Side-chain changes in a minibinder against prolyl aminopeptidase

The target is prolyl aminopeptidase from Actinomycetes.

Target sequence: MSDEVRLRWVALGDTSRRPAVVLLHGGPGLPDYLGDVAPMVADLAPVYRYDQRGTGRSPWRGPHTFARHTDDLAALLDAWDVPEAVLTGHSYGTDLASRFCLRPLDSLAPQLALPLIRIEGAGHEPWLEQPAAVRTQLRRFVRSAVDA

Starting binder sequence: SISFLLVHIRRRGGGLIASLGIMPEPGSSPEEAREAYEELAELLRAGLEEVRRRRREEEDEERREYLEEFERNVERMIADARASYLAFLEENQ

Co-folded model of the target and the binder:
Amino acid sequence: MSDEVRLRWVALGDTSRRPAVVLLHGGPGLPDYLGDVAPMVADLAPVYRYDQRGTGRSPWRGPHTFARHTDDLAALLDAWDVPEAVLTGHSYGTDLASRFCLRPLDSLAPQLALPLIRIEGAGHEPWLEQPAAVRTQLRRFVRSAVDA
Amino acid sequence: SISFLLVHIRRRGGGLIASLGIMPEPGSSPEEAREAYEELAELLRAGLEEVRRRRREEEDEERREYLEEFERNVERMIADARASYLAFLEENQ
Repeated sequence: MSDEVRLRWVALGDTSRRPAVVLLHGGPGLPDYLGDVAPMVADLAPVYRYDQRGTGRSPWRGPHTFARHTDDLAALLDAWDVPEAVLTGHSYGTDLASRFCLRPLDSLAPQLALPLIRIEGAGHEPWLEQPAAVRTQLRRFVRSAVDA
Repeated sequence: SISFLLVHIRRRGGGLIASLGIMPEPGSSPEEAREAYEELAELLRAGLEEVRRRRREEEDEERREYLEEFERNVERMIADARASYLAFLEENQ
């Protein structure tokens, strides 16, 4: 079911380096819009971004669940051979990142019973409104992760 | 509102290790930032409660050890979220 969709993705920077940064766009229904964010940190780490299931060049007409979306992220990390990453979520992408971190390993199924709480990220584009401040904060976190 | 949620993850030793930072929207009032933080915290605390319940029921030593490590990681994420939020308040007073 979830394995039938190939997700469109792009990378920027040196993809042989780890950790990688993965940008998680929001929505619903919007294709990836985080292209101007990637260059803010691409000199520090490779940056991946993708059209989430059912958006842009990642077509899907079936139902949407957090399980499908977190499985998609796990599959992409495996396909990219990225065992270490900085997930960077905007809007709904904050909820995706959070739930991914609460996702148990397959060997410990079933999934944890989590409440249906949605985390609403900002609807603004702060990287356009205050690019220097956003760049500084993103680089601080990414640099810390690289140096860890 | 949160502009970005930043999570450093590492998939090692059969577990997921994460640390977390919150970047609130630059124009957010303290109240708006608090509400966004509390939504994230509620989800993380619910996850922690479920991990604890699952750990208490687990009879296999290896699975229990994994769940104990997972539990500590969720506790760290909660602490990181709080630290990020408090830093935002300090910087914006």

Every structure and outcome described here comes from computational prediction, and none from measurement.

Candidate 1. G21F places a ring on the binder's second strand, where glycine only grazes target F141. The change is computed to be favorable and is kept. F21 rests against F141, probably covering hydrophobic surface that glycine leaves open. The gain comes despite the loss of salt bridges from binder R10 and R11 to target E84 and D78.

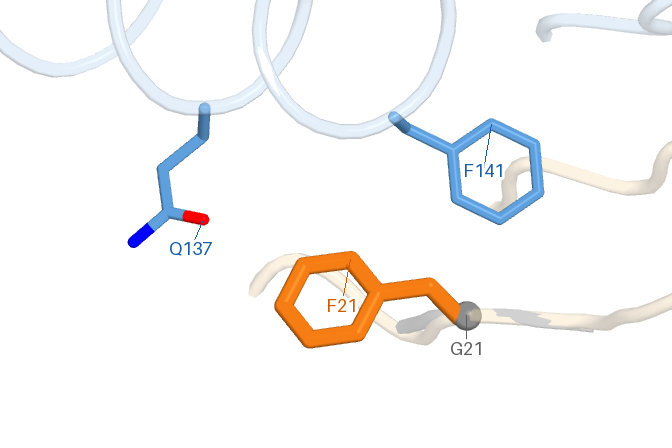
G21F is shown with the old residue in gray, the new side chain in orange, and target Q137 and F141 in blue. These views use one predicted model apiece and draw its polar contacts as dashes; some don't hold up in repeat predictions, and the text doesn't count them.

Candidate 2. R10K/M23Y replaces a first-strand arginine that brushes target P83 and E84, and a second-strand methionine lying against target Q137 and L138. The pair is computed to be strongly unfavorable relative to the best design so far, and is dropped. K10 contacts E84, but the binder shifts, leaving Y23 in faint contact with target R118 and I119. The rigid ring may not fit where flexible methionine does, although neither change is tested alone.

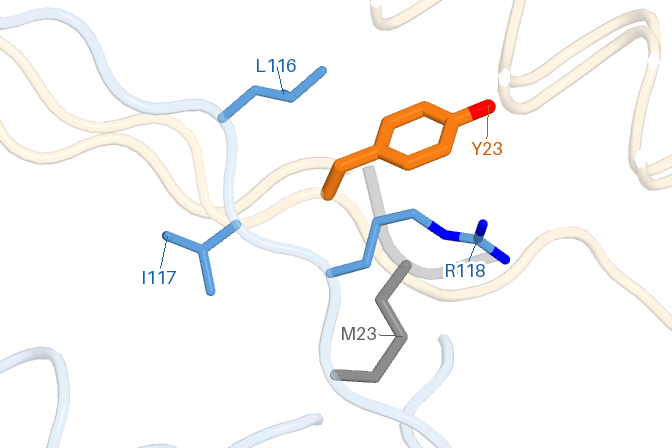
M23Y is shown near target L116, I117 and R118, with the old binder laid onto the new pose.

Candidate 3. V7I/E39S alters a first-strand valine that touches target C101 and pairs with the backbone of target L87, and a first-helix glutamate with no steady contact. This candidate is computed to be favorable, and both changes carry forward. I7 keeps valine's contacts and also reaches target A97, while S39 hydrogen-bonds to the backbone of target R118. Fuller packing, the new bond or both could be responsible.

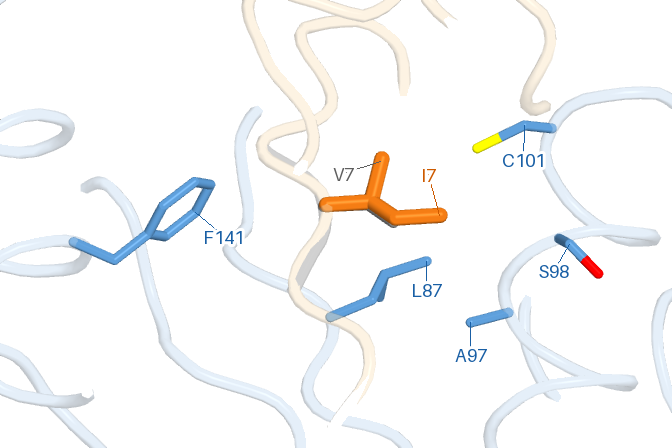
V7I is shown with target L87, A97, S98 and C101.

Candidate 4. F4Y adds a hydroxyl to a first-strand ring nestled among target L34, V37, T88, H90, W127 and V134. The computed effect is neutral, and phenylalanine stays. Y4 retains H90 and V134, and binder S3 gains a backbone hydrogen bond to target S91. New contacts along the strand may offset the ring's reduced packing.

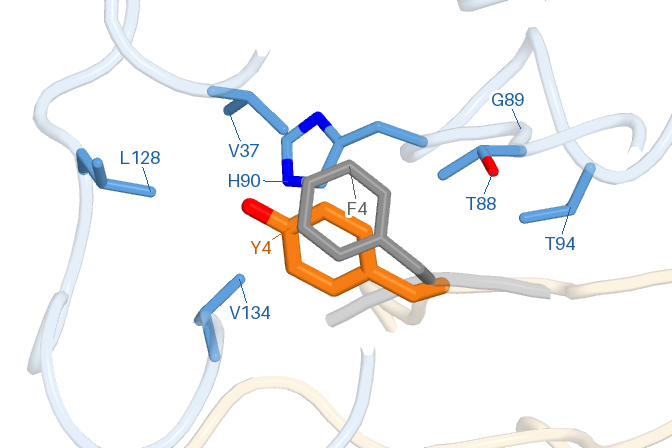
F4Y is shown among target V37, T88, H90 and V134.

Candidate 5. F70W enlarges a second-helix ring that lies against target L102, P104 and L105. Computed to be strongly unfavorable, the change is discarded. W70 holds P104 and L105 but loses L102, and the binder's first helix loses contacts with target P115, I117 and R118. The larger indole probably disturbs how both helices sit on the target.

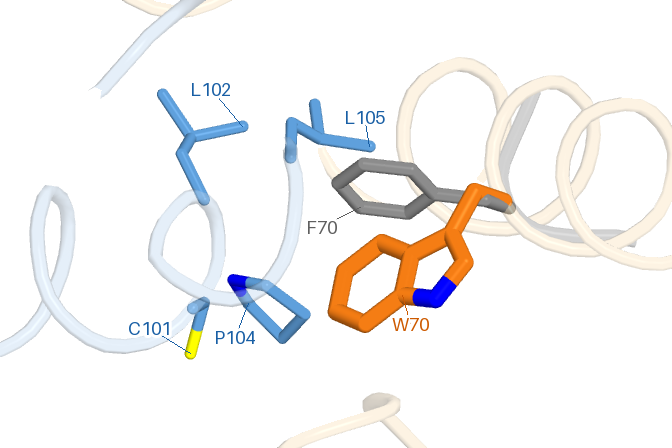
F70W is shown beside target L102, P104 and L105.

Candidate 6. G15I/V51I changes a loop glycine with no steady contact and a first-helix valine that touches target L105. The result is computed to be favorable and becomes the best design so far. I15 meets target F100, whereas I51 only skims L105. The new hydrophobic contact from the loop is a plausible cause, but the two contributions cannot be separated.

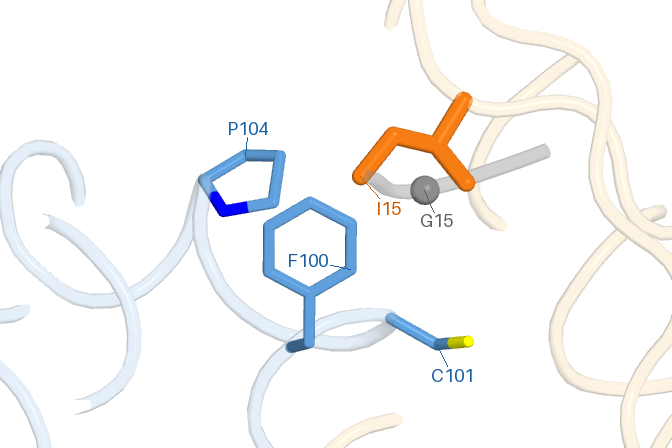
G15I is shown with target F100, C101 and P104.

Candidate 7. S3G/M23E removes a first-strand side chain that touches target P126 and puts an acid where methionine meets target Q137 and L138. Together they are computed to be strongly unfavorable, and neither is kept. G3 hardly reaches P126, and E23 retains Q137 without L138. Glycine may loosen the strand, and a carboxylate is likely a poor partner for leucine.

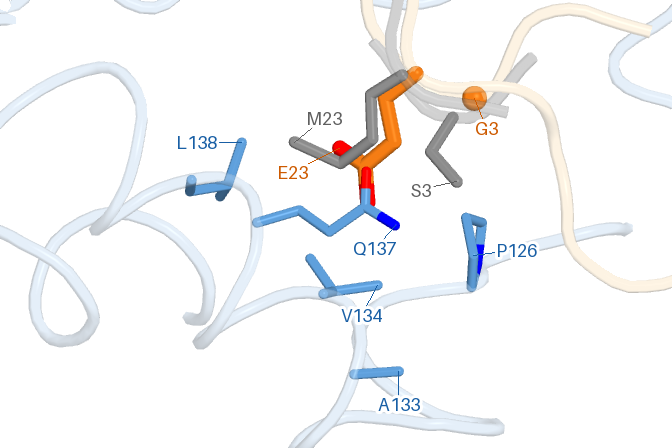
S3G/M23E is shown with target P126, V134, Q137 and L138.

Candidate 8. L5T/M23Q makes two binder positions polar. L5, on the first strand, touches target T94 and pairs with the backbone of target G89, while M23 covers target Q137 and L138. The candidate is computed to be strongly unfavorable and is set aside. T5 preserves leucine's contacts and Q23 hydrogen-bonds to Q137, but Q23 misses L138, and binder F4 loses target L34 and V37. The added bond apparently does not repay the lost hydrophobic packing.

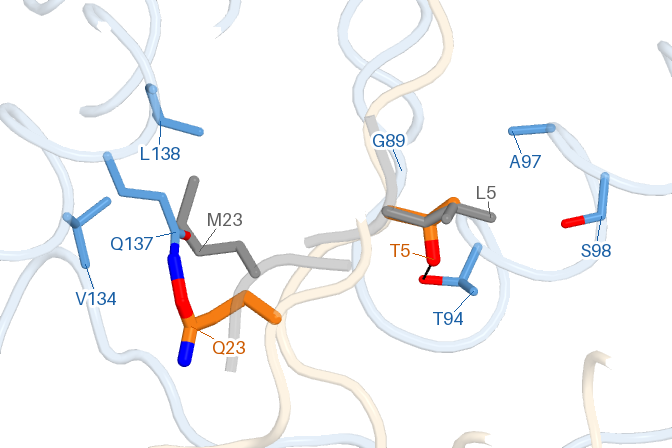
L5T/M23Q is shown with target G89, T94, Q137 and L138.

Candidate 9. I2Y/F21V replaces a loop isoleucine that grazes target T94 and the second-strand ring resting on target F141. The computed outcome is unfavorable, so both are dropped. Y2 settles against T94 and V21 still touches F141, but binder S39 loses its hold on target R118. Valine probably covers F141 less fully, though tyrosine may share the cost.

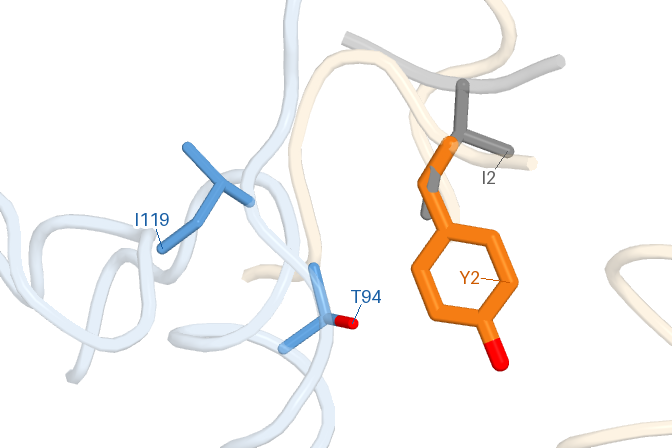
I2Y is shown near target T94 and I119.

Candidate 10. I9Y/P26S changes a first-strand isoleucine seated among target A85, L87 and F100, and a loop proline touching target Q130. This pair is computed to be strongly unfavorable and is not retained. Y9 keeps the backbone bond to A85 but trades packing there for target C101, while S26 scarcely meets Q130. Binder F4 also loses target L34 and V37. The tyrosine may displace the strand, and removing proline may slacken the loop.

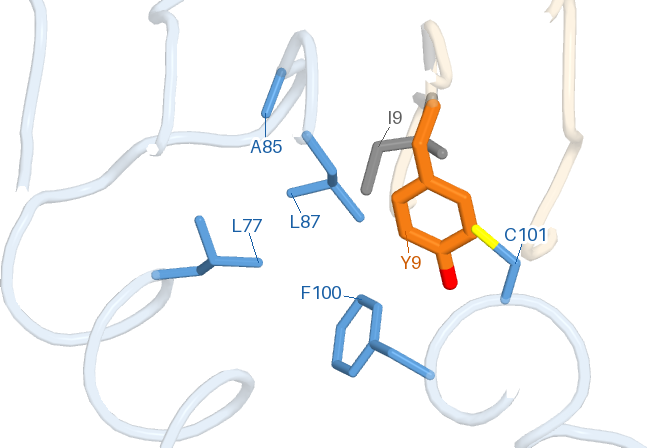
I9Y is shown among target A85, L87, F100 and C101.

Candidate 11. I9L substitutes an isomer for the same isoleucine beside target A85, L87 and F100. It is computed to make essentially no difference, and I9 stays. L9 preserves the backbone bond to A85 and the contacts with L87 and F100, suggesting that the site accepts different branching in an aliphatic side chain of this size.

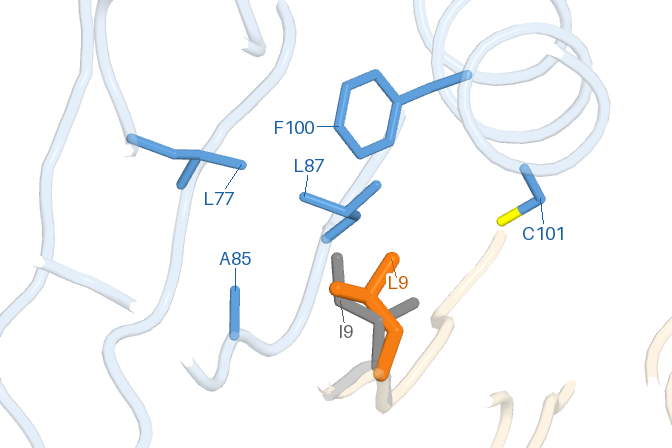
I9L is shown among target A85, L87, F100 and C101.

Candidate 12. G14N/F70Y alters a loop glycine without steady contact and the helix ring that meets target L102, P104 and L105. The combination is computed to be unfavorable and is left behind. N14 brushes P104, while Y70 keeps the ring's contacts and adds a hydrogen bond to the backbone of L102. These contacts do not explain the result.

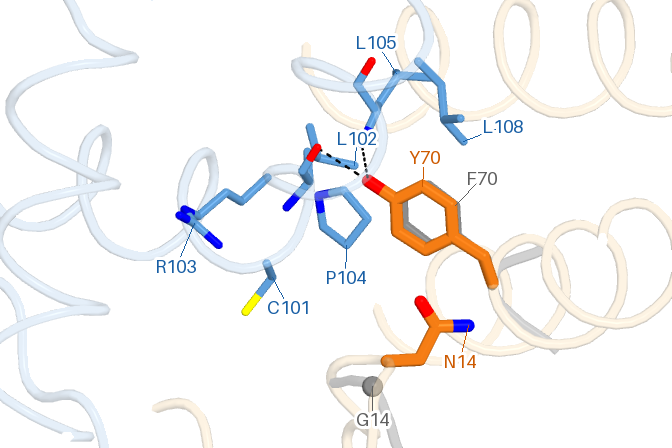
G14N/F70Y is shown with target L102, R103, P104 and L105.

Candidate 13. I9W/E42H replaces the isoleucine beside target A85, L87 and F100, and a first-helix glutamate that touches target P115 and forms a salt bridge with target R118. The changes are computed to be strongly unfavorable and are discarded. W9 reaches further, to target L77, P83, E84 and C101, but the binder shifts and H42 has no steady partner. Crowding by the indole, the lost salt bridge or both may outweigh the added contacts.

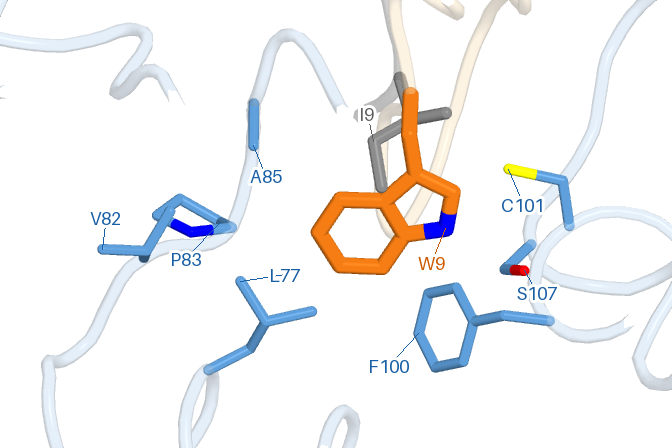
I9W is shown with target L77, P83, A85, F100 and C101.

Candidate 14. H8L/R10H changes two first-strand partners of target E84. H8 hydrogen-bonds to it and also touches target V86, F141 and A145, while R10 forms a salt bridge with it in the best design so far. The pair is computed to be strongly unfavorable and is dropped. The binder cannot be placed reliably, so no new contacts can be assigned. Loss of the polar interactions with E84 is a possible cause.

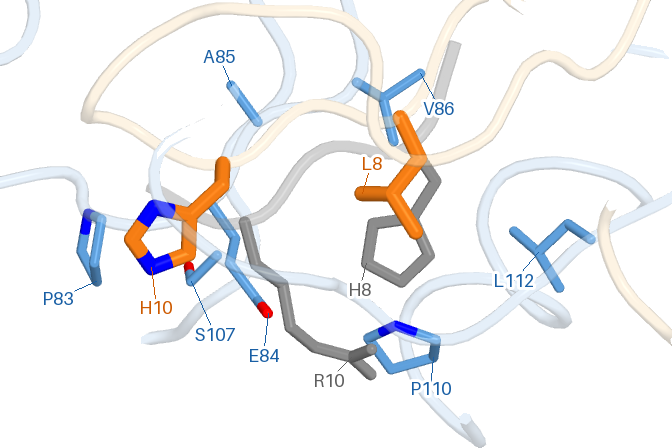
H8L/R10H is shown with target P83, E84, A85 and V86.

Candidate 15. F4E/L6I puts an acid in place of the ring enclosed by target L34, V37, H90, W127 and their neighbors, and alters a first-strand leucine touching target T88, L138 and F141. The outcome is computed to be strongly unfavorable, and neither change survives. E4 makes only glancing contacts, and I6 retains just F141. A charge in this largely hydrophobic pocket is probably costly, and reduced packing at position 6 may add to the penalty.

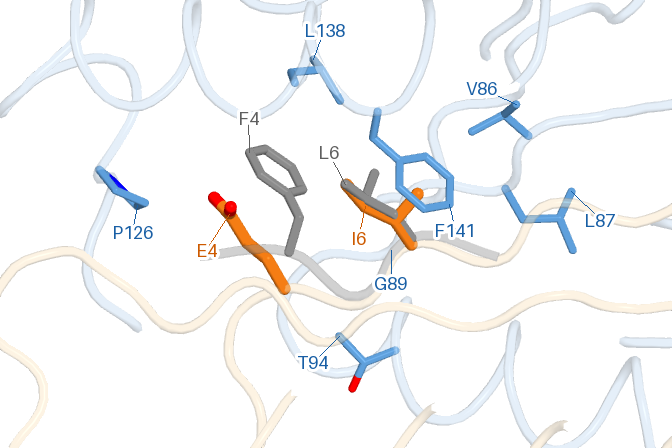
F4E/L6I is shown with target G89, T94, P126, L138 and F141.

Candidate 16. S3G/A36S changes the serine against target P126 and a first-helix alanine with no steady contact. Computed to be unfavorable, the pair is set aside. G3 only skims P126, S36 finds no partner, and binder S39 loses its hydrogen bond to target R118. A looser first strand is a reasonable inference, although serine might also weaken the helix.

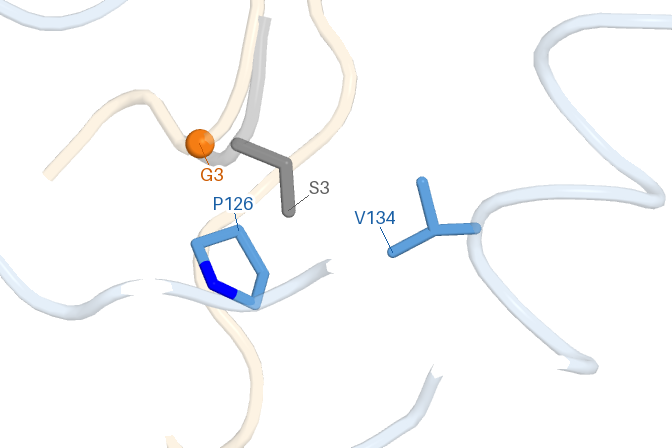
S3G is shown near target P126 and V134.

Candidate 17. L20W enlarges a second-strand leucine in marginal contact with target F141. The change is computed to be strongly unfavorable, and leucine stays. W20 engages F141 no better, while binder E25, S39 and E42 lose packing against target P126, R118 and P115, respectively. The bulky ring may act indirectly, by disturbing the binder's own packing.

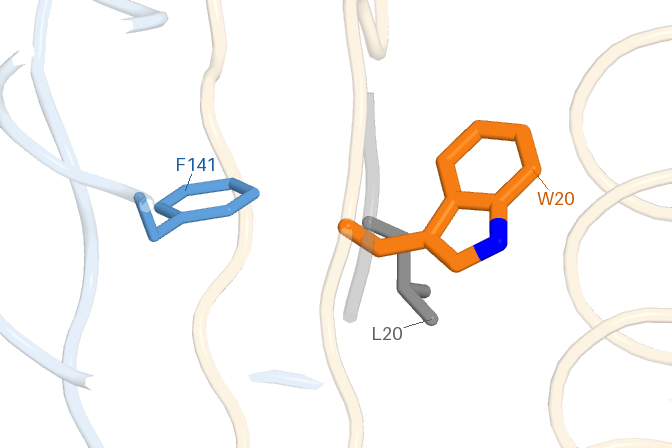
L20W is shown beside target F141.

Candidate 18. S3G/M23V shortens both the serine touching target P126 and the methionine spanning target Q137 and L138. This candidate is computed to be unfavorable and is not kept. G3 again makes only faint contacts, and V23 touches Q137 without L138. Valine may be too short despite being hydrophobic, but S3G could also account for the loss.

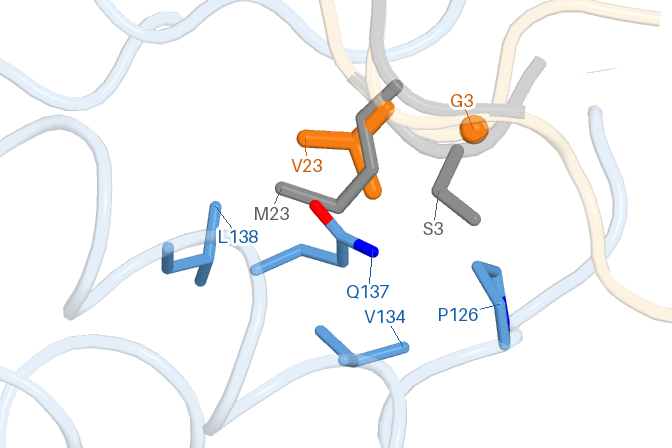
S3G/M23V is shown with target P126, V134, Q137 and L138.

The best design overall is candidate 6, which carries V7I/G15I/G21F/E39S/V51I. It is computed to be far more favorable than the starting binder, and its interface is predicted with confidence.

Final binder sequence: SISFLLIHIRRRGGILIASLFIMPEPGSSPEEAREAYESLAELLRAGLEEIRRRRREEEDEERREYLEEFERNVERMIADARASYLAFLEENQ

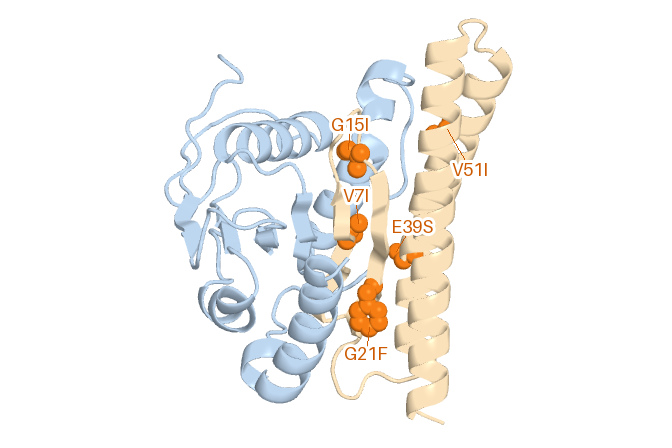
The final complex is shown with the target in pale blue, the binder in pale orange, and the side chains that differ from the start as orange spheres.

The predictions favor a binder whose first strand pairs, through the backbone at positions 5, 7 and 9, with target G89, L87 and A85. Along that strand they favor an aromatic ring at 4, isoleucine or leucine at 9, and retention of L5 and L6, with H8 and R10 as polar partners for target E84. On the second strand, phenylalanine at 21, against target F141, is the one gain traced to a single change. Methionine at 23 reaches target L138 where its replacements do not, although each of those comes with a second change.

Around the strands, the predictions favor phenylalanine at binder position 70, against target L102, P104 and L105, and S39 and E42 facing target R118. Isoleucines at 7 and 15 extend the hydrophobic cover over target A97 and F100, with support only from the pairs V7I/E39S and G15I/V51I. The clearest changes to avoid are tryptophans at 20 and 70. Paired changes also argue against aromatic rings at 9, an acid at 4, glycine at 3 and polar residues at 23. An added contact or hydrogen bond does not by itself improve predicted binding, particularly when packing elsewhere is lost.